The target is YbeY from Verrucomicrobiota, a bacterial endoribonuclease.

Target sequence, possibly a single domain of the protein: MSLPQIFVHNRQRKIAVNIAPLQQFARRALTMAARERGSGLTTLAEIHVLLISDRRISQLHQRFMQIAGPTDVLTFQHGEIFLSVETARRQARVHRGSLGGELRLYLLHGLLHLQGFDDRTPAARRRVEAVQEKLLARLARPGGSKEMAA

Starting binder, a helical miniprotein of 84 residues: MEGYTPLQYFLVEDNKDVLKEGIDLAEEHDDEEVAELGQEIKDLLEEYKELVEEGNFKTSEMHRIFRKGTRLLSKIESEIEKHS

Here is the predicted structure of the unmutated complex.
């Protein structure tokens, strides 16, 4: 089974974002997430990651989920991942991290959701969070496919 | 739009807003270069309308329209800044 193509699109102008490193991360993250339990990612031809505003993600949230207010990430089964850059910036400040780091976390979460993970129960949430942490640590290494010397 | 996927709905709405913002901003200022840029956005708006009316648009075309529209909007903002 081949992996889908993944594209990162910046659709907001309020906050400066460097797309190239995020696009590189997305390709590496896809490869790793597809190896995890599940099979959802290999059923897709394309994945589109869109960086948008709080206003836009709130509109999607209300229209397609019937839930008011912004959120950090929305994922739809046909391979759409919407990330709020404004939420990411606020959360990066709360966590004393970088905007890029927060966006990477949201993107990886969306990919794991497409693979088949969910967070509807405390147990499911713990499982996806453990996988996220494991994969983020691996993705922080240059090349991603190289083995670290013991 | 009832028949749109979430991505299609987003692209249609977001492109409309960017193009409208550029046109509104250009019309608020009495400057020849701003007016020329505003006309370019109006031409792009017509291309956008044709794609939406056909109803079977490629998402790549909507992304292309967005890139051009935001480039034009940024040029308008820059021209206005020069004269403020």
């Amino acid at each position: 089974m081949s992996l889908p193509q993944i594209f990162v699109h910046n659709r907001q102008r309020k906050i400066a974002v460097n797309i190239a490193p995020l696009q590189q991360f997305a390709r590496r993250a896809l490869t790793m997430a597809a190896r995890e339990r599940g099979s959802g990612l290999t059923t897709l031809a394309e994945i589109h990651v869109l960086l948008i505003s709080d206003r836009r993600i709130s509109q999607l949230h209300q229209r397609f989920m019937q839930i008011a207010g912004p959120t950090d990430v929305l994922t739809f089964q046909h391979g759409e991942i919407f990330l709020s850059v404004e939420t990411a910036r606020r959360q990066a400040r709360v966590h004393r991290g970088s905007l890029g780091g927060e966006l990477r976390l949201y993107l990886l979460h969306g990919l794991l959701h497409l693979q088949g993970f969910d967070d509807r129960t405390p147990a499911a949430r713990r499982r996806v969070e453990a996988v996220q942490e494991k994969l983020l640590a691996r993705l922080a290494r240059p090349g991603g496919s190289k083995e670290m010397a013991a | 739009m009832e028949g749109y996927t979430p991505l299609q709905y987003f692209l249609v709405e977001d492109n409309k807003d960017v193009l409208k913002e550029g046109i509104d901003l250009a019309e608020e200022h009495d400057d020849e270069e701003v007016a020329e840029l505003g006309q370019e956005i109006k031409d792009l708006l017509e291309e956008y309308k044709e794609l939406v009316e056909e109803g079977n648009f490629k998402t790549s075309e909507m992304h292309r329209i967005f890139r051009k529209g935001t480039r034009l909007l940024s040029k308008i903002e820059s021209e206005i800044e020069k004269h403020s």

The site on the target combines a hydrophobic surface, including L50, I52, L60, F64, F76 and F82, with polar and charged residues such as H9, R11, R13, H48, R56, R63 and E80. The binder meets it with helices 1 and 3. All structures and binding effects described here are computed predictions, not experimental findings.

The first design makes two substitutions in binder helix 1, L11->Y and E13->A, which together sharply decrease predicted affinity. In the starting binder, L11 only grazes target R11, and E13 has a backbone hydrogen bond with target R56. The variant cannot be placed reliably on the target, so there are no new contacts to interpret, and neither substitution can be singled out. We keep the starting design.

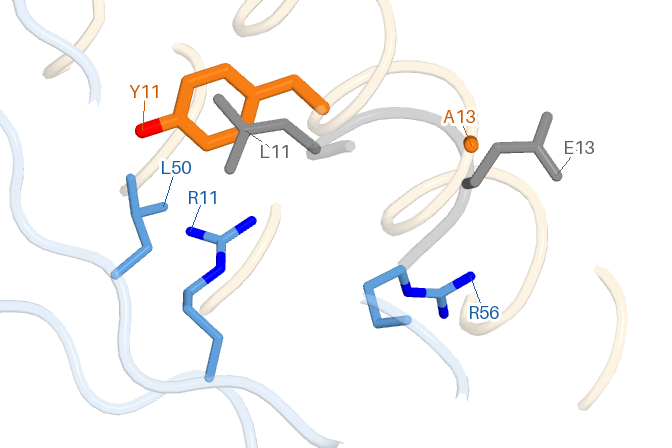
L11->Y and E13->A near target R11, L50 and R56, with old side chains in gray, new ones in orange and target residues in blue. The close-ups each come from a single predicted structure, whose polar contacts are dashed; the description keeps to bonds found in a majority of the models.

For E77->D, in binder helix 3, the predicted outcome against the best design so far is a wash. Aspartate keeps the charge but is one carbon shorter. The salt bridge to target R13 disappears, as does the packing of binder L73 against that arginine, which suggests that these contacts contribute little here. The substitution is not kept.

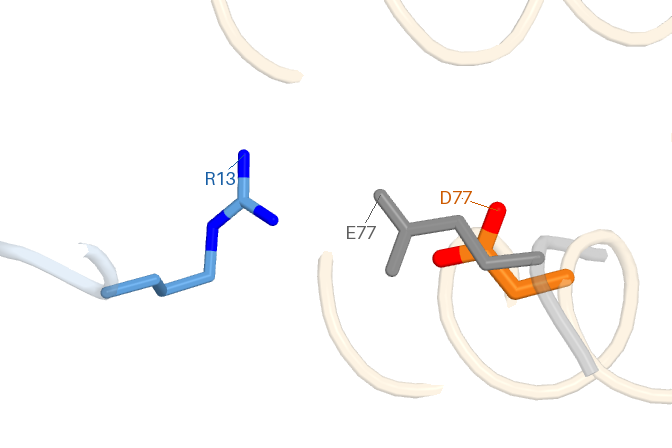
E77->D beside target R13.

In the predictions, L7->A appears to compromise binding. From helix 1, the leucine lies against target H48, L50 and E80, whereas alanine reaches only E80. The smaller side chain probably leaves part of the hydrophobic surface uncovered, and we keep leucine.

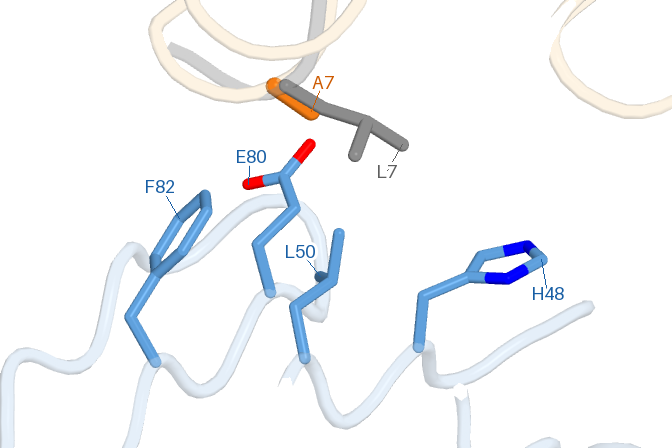
L7->A with target H48, L50, E80 and F82.

H63->K, in helix 3, destabilizes the modelled complex. The histidine rests against target H9 and hydrogen bonds to target R11. Lysine trades both contacts for a hydrogen bond to target H48. Binder L7, N15 and L73 also lose their contacts with target H48, R11 and R13, respectively. A flexible chain seems a poor stand-in for the compact polar ring, so histidine stays.

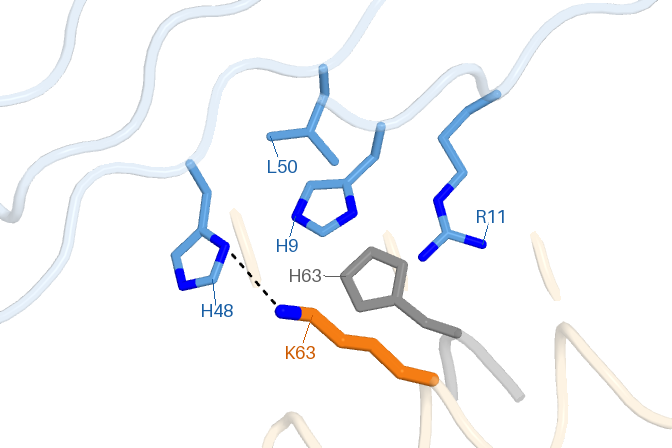
H63->K among target H9, R11, H48 and L50.

Within the binder's opening loop, E2->M does not appreciably alter predicted affinity. Glutamate and methionine both only brush target R63, so the position probably lies too far toward the rim for this change to matter. Binder L7 loses contact with target H48 at no evident cost. We keep glutamate.

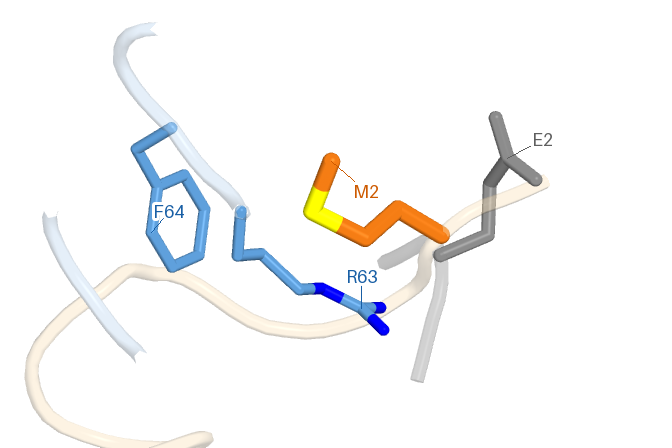
E2->M near target R63 and F64.

The computed outcome for F10->Y, compared with the best design so far, is a loss. This helix 1 phenylalanine sits at the heart of the site, among target L50, I52, F82, R11 and R56. Tyrosine retains all of these and adds target L60, so the contacts alone do not explain the result. One possibility is that its hydroxyl is costly to bury among hydrophobic side chains. Phenylalanine stays.

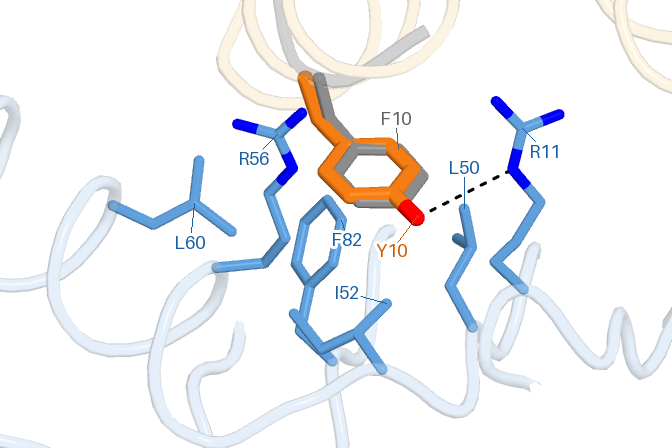
F10->Y with target R11, L50, I52, R56, L60 and F82.

N15->S, further along helix 1, appears to weaken predicted binding. Asparagine hydrogen bonds to target R11, while serine, probably too short to reach, makes no lasting contact. Binder L7 also comes away from target H48, and binder H63 from target H9. The asparagine may therefore help seat both helices, and we retain it.

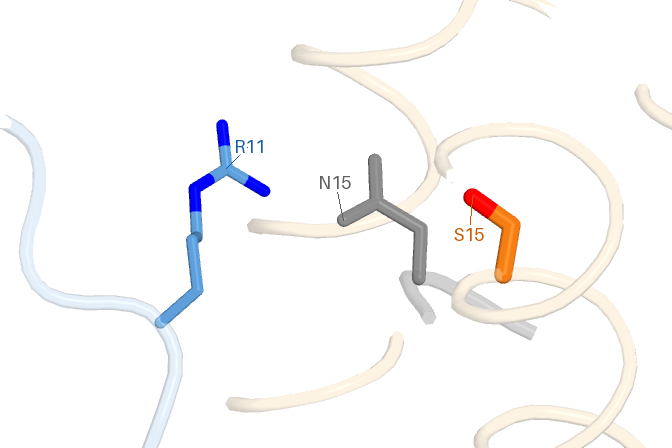
N15->S beside target R11.

F66->K, in helix 3, strongly destabilizes the predicted complex. The phenylalanine lies against target R11, a familiar pairing of an aromatic ring with arginine. The lysine variant has no dependable placement on the target. We can only infer that removing the ring and bringing a positive charge to an arginine-rich loop is unfavorable. The substitution is dropped.

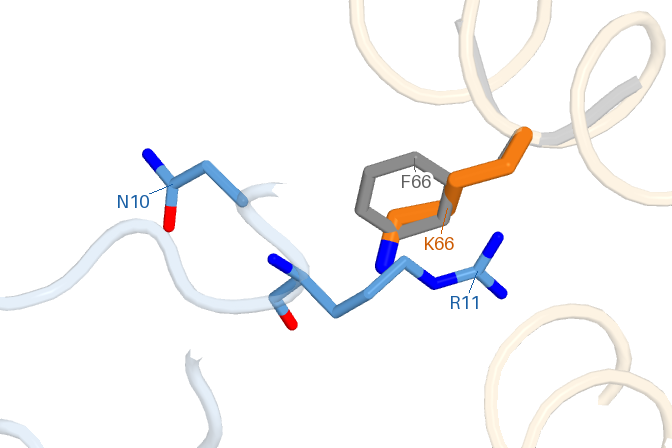
F66->K near target N10 and R11, with the variant laid onto the earlier design's pose.

At the start of helix 1, P6->Y greatly decreases predicted affinity. Proline nestles against target F64 and F76, whereas with tyrosine the position of the binder becomes uncertain. The large ring may not fit this space, and proline's rigid backbone may also help shape the first turn of the helix. The starting binder remains the best design so far.

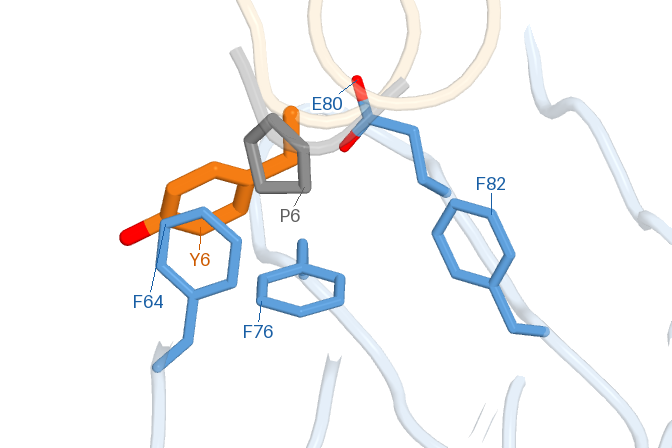
P6->Y with target F64, F76, E80 and F82.

For F66->W, the predicted outcome against the best design so far is a gain. Where phenylalanine meets only target R11, tryptophan spreads across N10, R11, Q12 and R13. Elsewhere, binder S74 gains a hydrogen bond to target R13, and binder L7 gains a backbone hydrogen bond with target E80 and a contact with F82. Taken with the lysine result, this suggests that the loop favors a broad, uncharged aromatic face. We carry W66 forward.

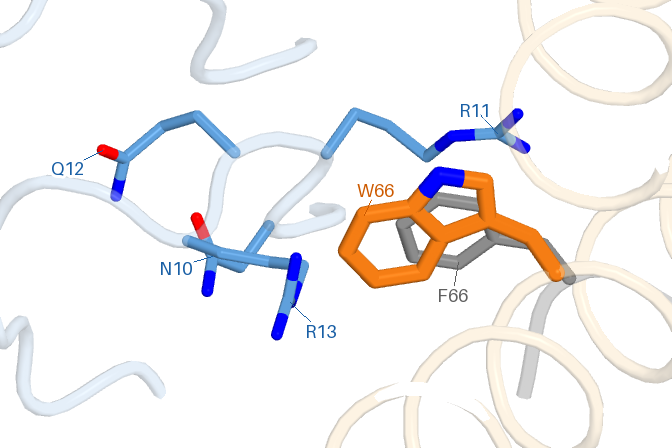
F66->W alongside target N10, R11, Q12 and R13.

In the predictions, L11->Q appears to compromise binding severely. Leucine only skims target R11, and glutamine makes no persistent contact. Binder N15 loses its hydrogen bond to target R11, and W66 no longer covers target R13. So slight a direct contact hardly explains so large an effect. Leucine may instead support the binder's own packing and hold its neighbors in place. We keep it.

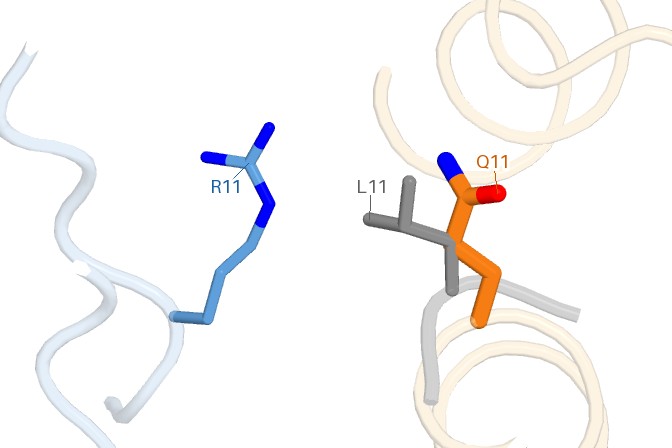
L11->Q near target R11.

The next design pairs T59->L with L73->I, both in helix 3, and together they stabilize the modelled complex. At position 59, threonine hardly reaches target H48, while the larger leucine settles against it. At position 73, isoleucine gives up most of leucine's contact with target R13. Binder T5 and P6 gain contacts with target H78, and binder D17 loses its salt bridge to target R55. The added packing around the two histidines is a plausible explanation, but neither substitution is tested alone. Both join W66 in the best design so far.

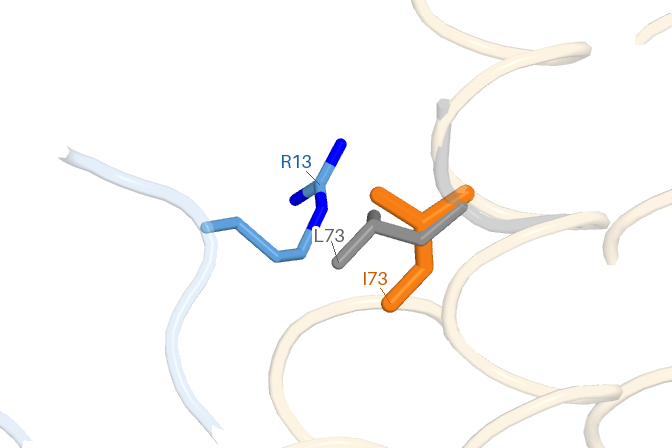
L73->I beside target R13.

Making T5->Y and L11->Y together sharply decreases predicted affinity. In the loop before helix 1, binder T5 touches target H78 and hydrogen bonds to target E80. Tyrosine keeps neither contact, and binder P6 also loses H78. Binder Y11 does lie against target R11 and L50, more contact than leucine makes, which reminds us that extra contact need not mean a better design. We cannot divide the blame, although every design that replaces L11 fares much worse. Neither substitution is kept.

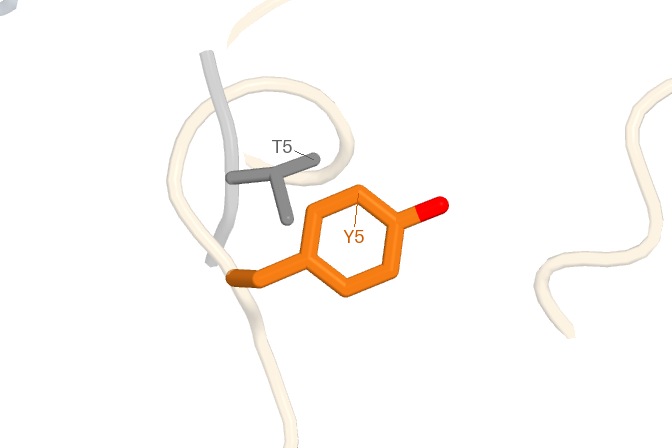
T5->Y, with the old binder laid onto the new pose and no target residue close enough to draw.

For Y9->W with W66->Y, the computed outcome relative to the best design so far is a loss. In helix 1, tryptophan keeps the contacts of Y9 with target L60, R63 and F64 and adds Q59. At position 66, tyrosine stays against target R11 and hydrogen bonds to the backbone of Q12, but gives up the wider packing across N10, Q12 and R13. That reduced coverage may be the cost, though the pair does not isolate it. We retain Y9 and W66.

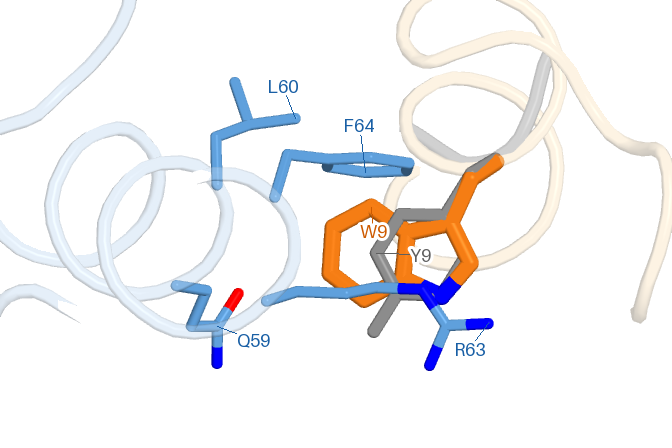
Y9->W with target Q59, L60, R63 and F64.

Y9->Q appears to weaken binding in the model. Glutamine hydrogen bonds to target R63 but does not reproduce the ring's packing against L60, R63 and F64. Binder E13 gains a salt bridge to target R63, while binder T5 and P6 lose target H78 and binder L7 loses target F82. The new polar contacts apparently do not repay the lost packing, so tyrosine stays.

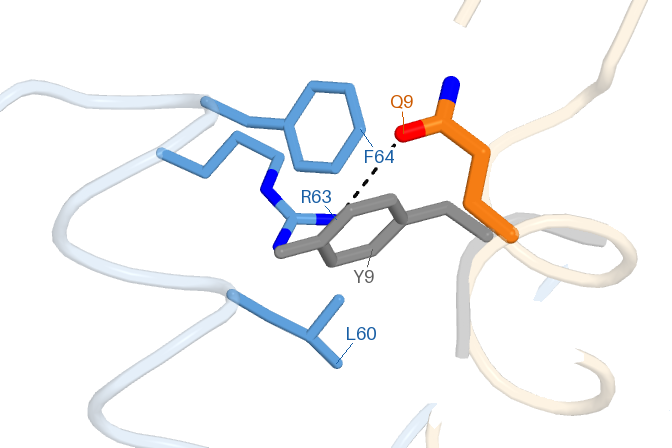
Y9->Q beside target L60, R63 and F64.

F10->S destabilizes the predicted complex. In the best design so far, the phenylalanine touches target R11, L50, I52, R56, L60 and F82, and serine keeps only the last two. Nearby contacts rearrange: binder M1 and L11 gain backbone hydrogen bonds with target R63 and R11, binder P6 replaces L7 against target F82, and binder T5 loses target H78 and E80. Since both serine and tyrosine fall short, this position seems to need a side chain that is large and wholly nonpolar. We keep phenylalanine.

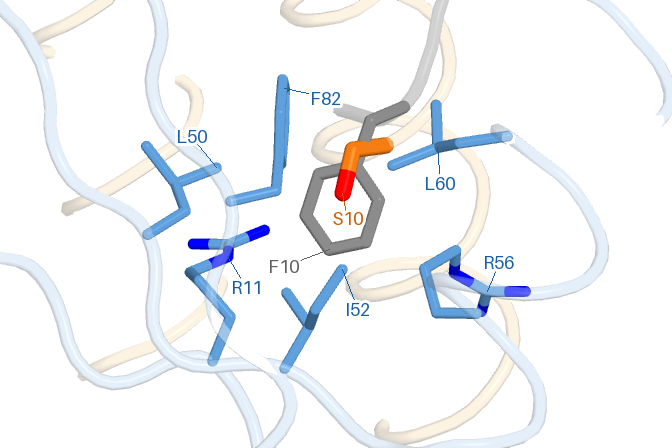
F10->S among target R11, L50, I52, R56, L60 and F82.

Combining F57->A with H63->K greatly decreases predicted affinity. Binder position 57 lies in a loop and has no stable contact with the target before or after. K63 forms a salt bridge with target E46 in place of histidine's contacts with H9 and R11. Binder M1, F10 and W66 pick up contacts, but the polar links from binder T5, N15 and D17 to target E80, R11 and R56, respectively, are lost. H63->K alone is already unfavorable in the starting binder. Removing F57 may also loosen the binder's fold, although this design cannot establish that. Neither substitution is kept.

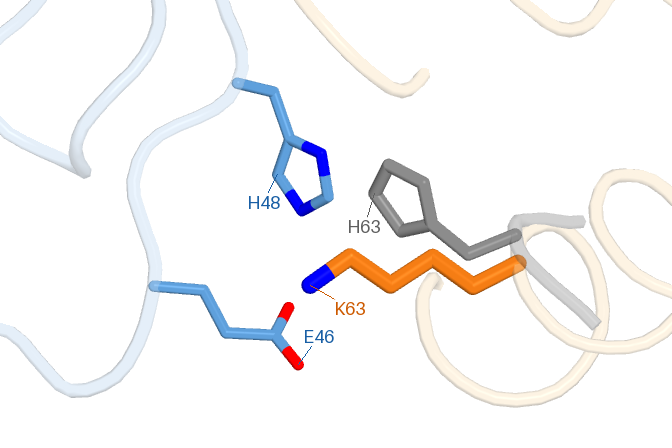
H63->K near target E46 and H48, with the old binder laid onto the new pose.

The best design overall carries T59->L, F66->W and L73->I. It is predicted to bind far better than the starting binder, and its interface is modelled with confidence.

Final binder sequence: MEGYTPLQYFLVEDNKDVLKEGIDLAEEHDDEEVAELGQEIKDLLEEYKELVEEGNFKLSEMHRIWRKGTRLISKIESEIEKHS

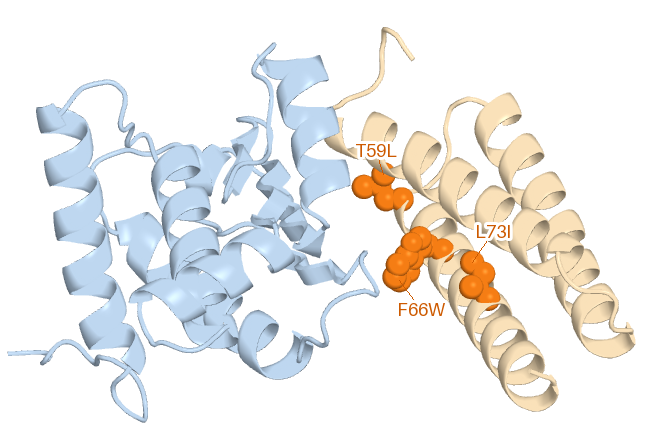
The whole final complex, with the target in pale blue, the binder in pale orange and the side chains that differ from the start as orange spheres.

What, then, does this target want from a binder? Along helix 1, the predictions favor closely fitted hydrophobic side chains: a compact proline at position 6 against target F64 and F76, leucine at 7 over H48 and L50, an aromatic ring at 9 against L60, R63 and F64, and phenylalanine at 10 in the center of the site. They also favor leucine at 11, despite its slight contact. Binder D14 and D17 pair with target arginines, though neither is varied here.

Along helix 3, the clearest predicted gain comes from tryptophan at 66, spanning target N10 to R13, while L59 and I73 are favored as a pair. Target R11 is a meeting point for both helices, and the predictions favor keeping binder N15 and H63 as its hydrogen-bonding partners. They argue against lysine at binder position 63 or 66, a bulky ring at 6, a hydroxyl at 10, and smaller side chains at 7, 9 or 15. The substitutions tried at the rim, at positions 2 and 77, make little predicted difference.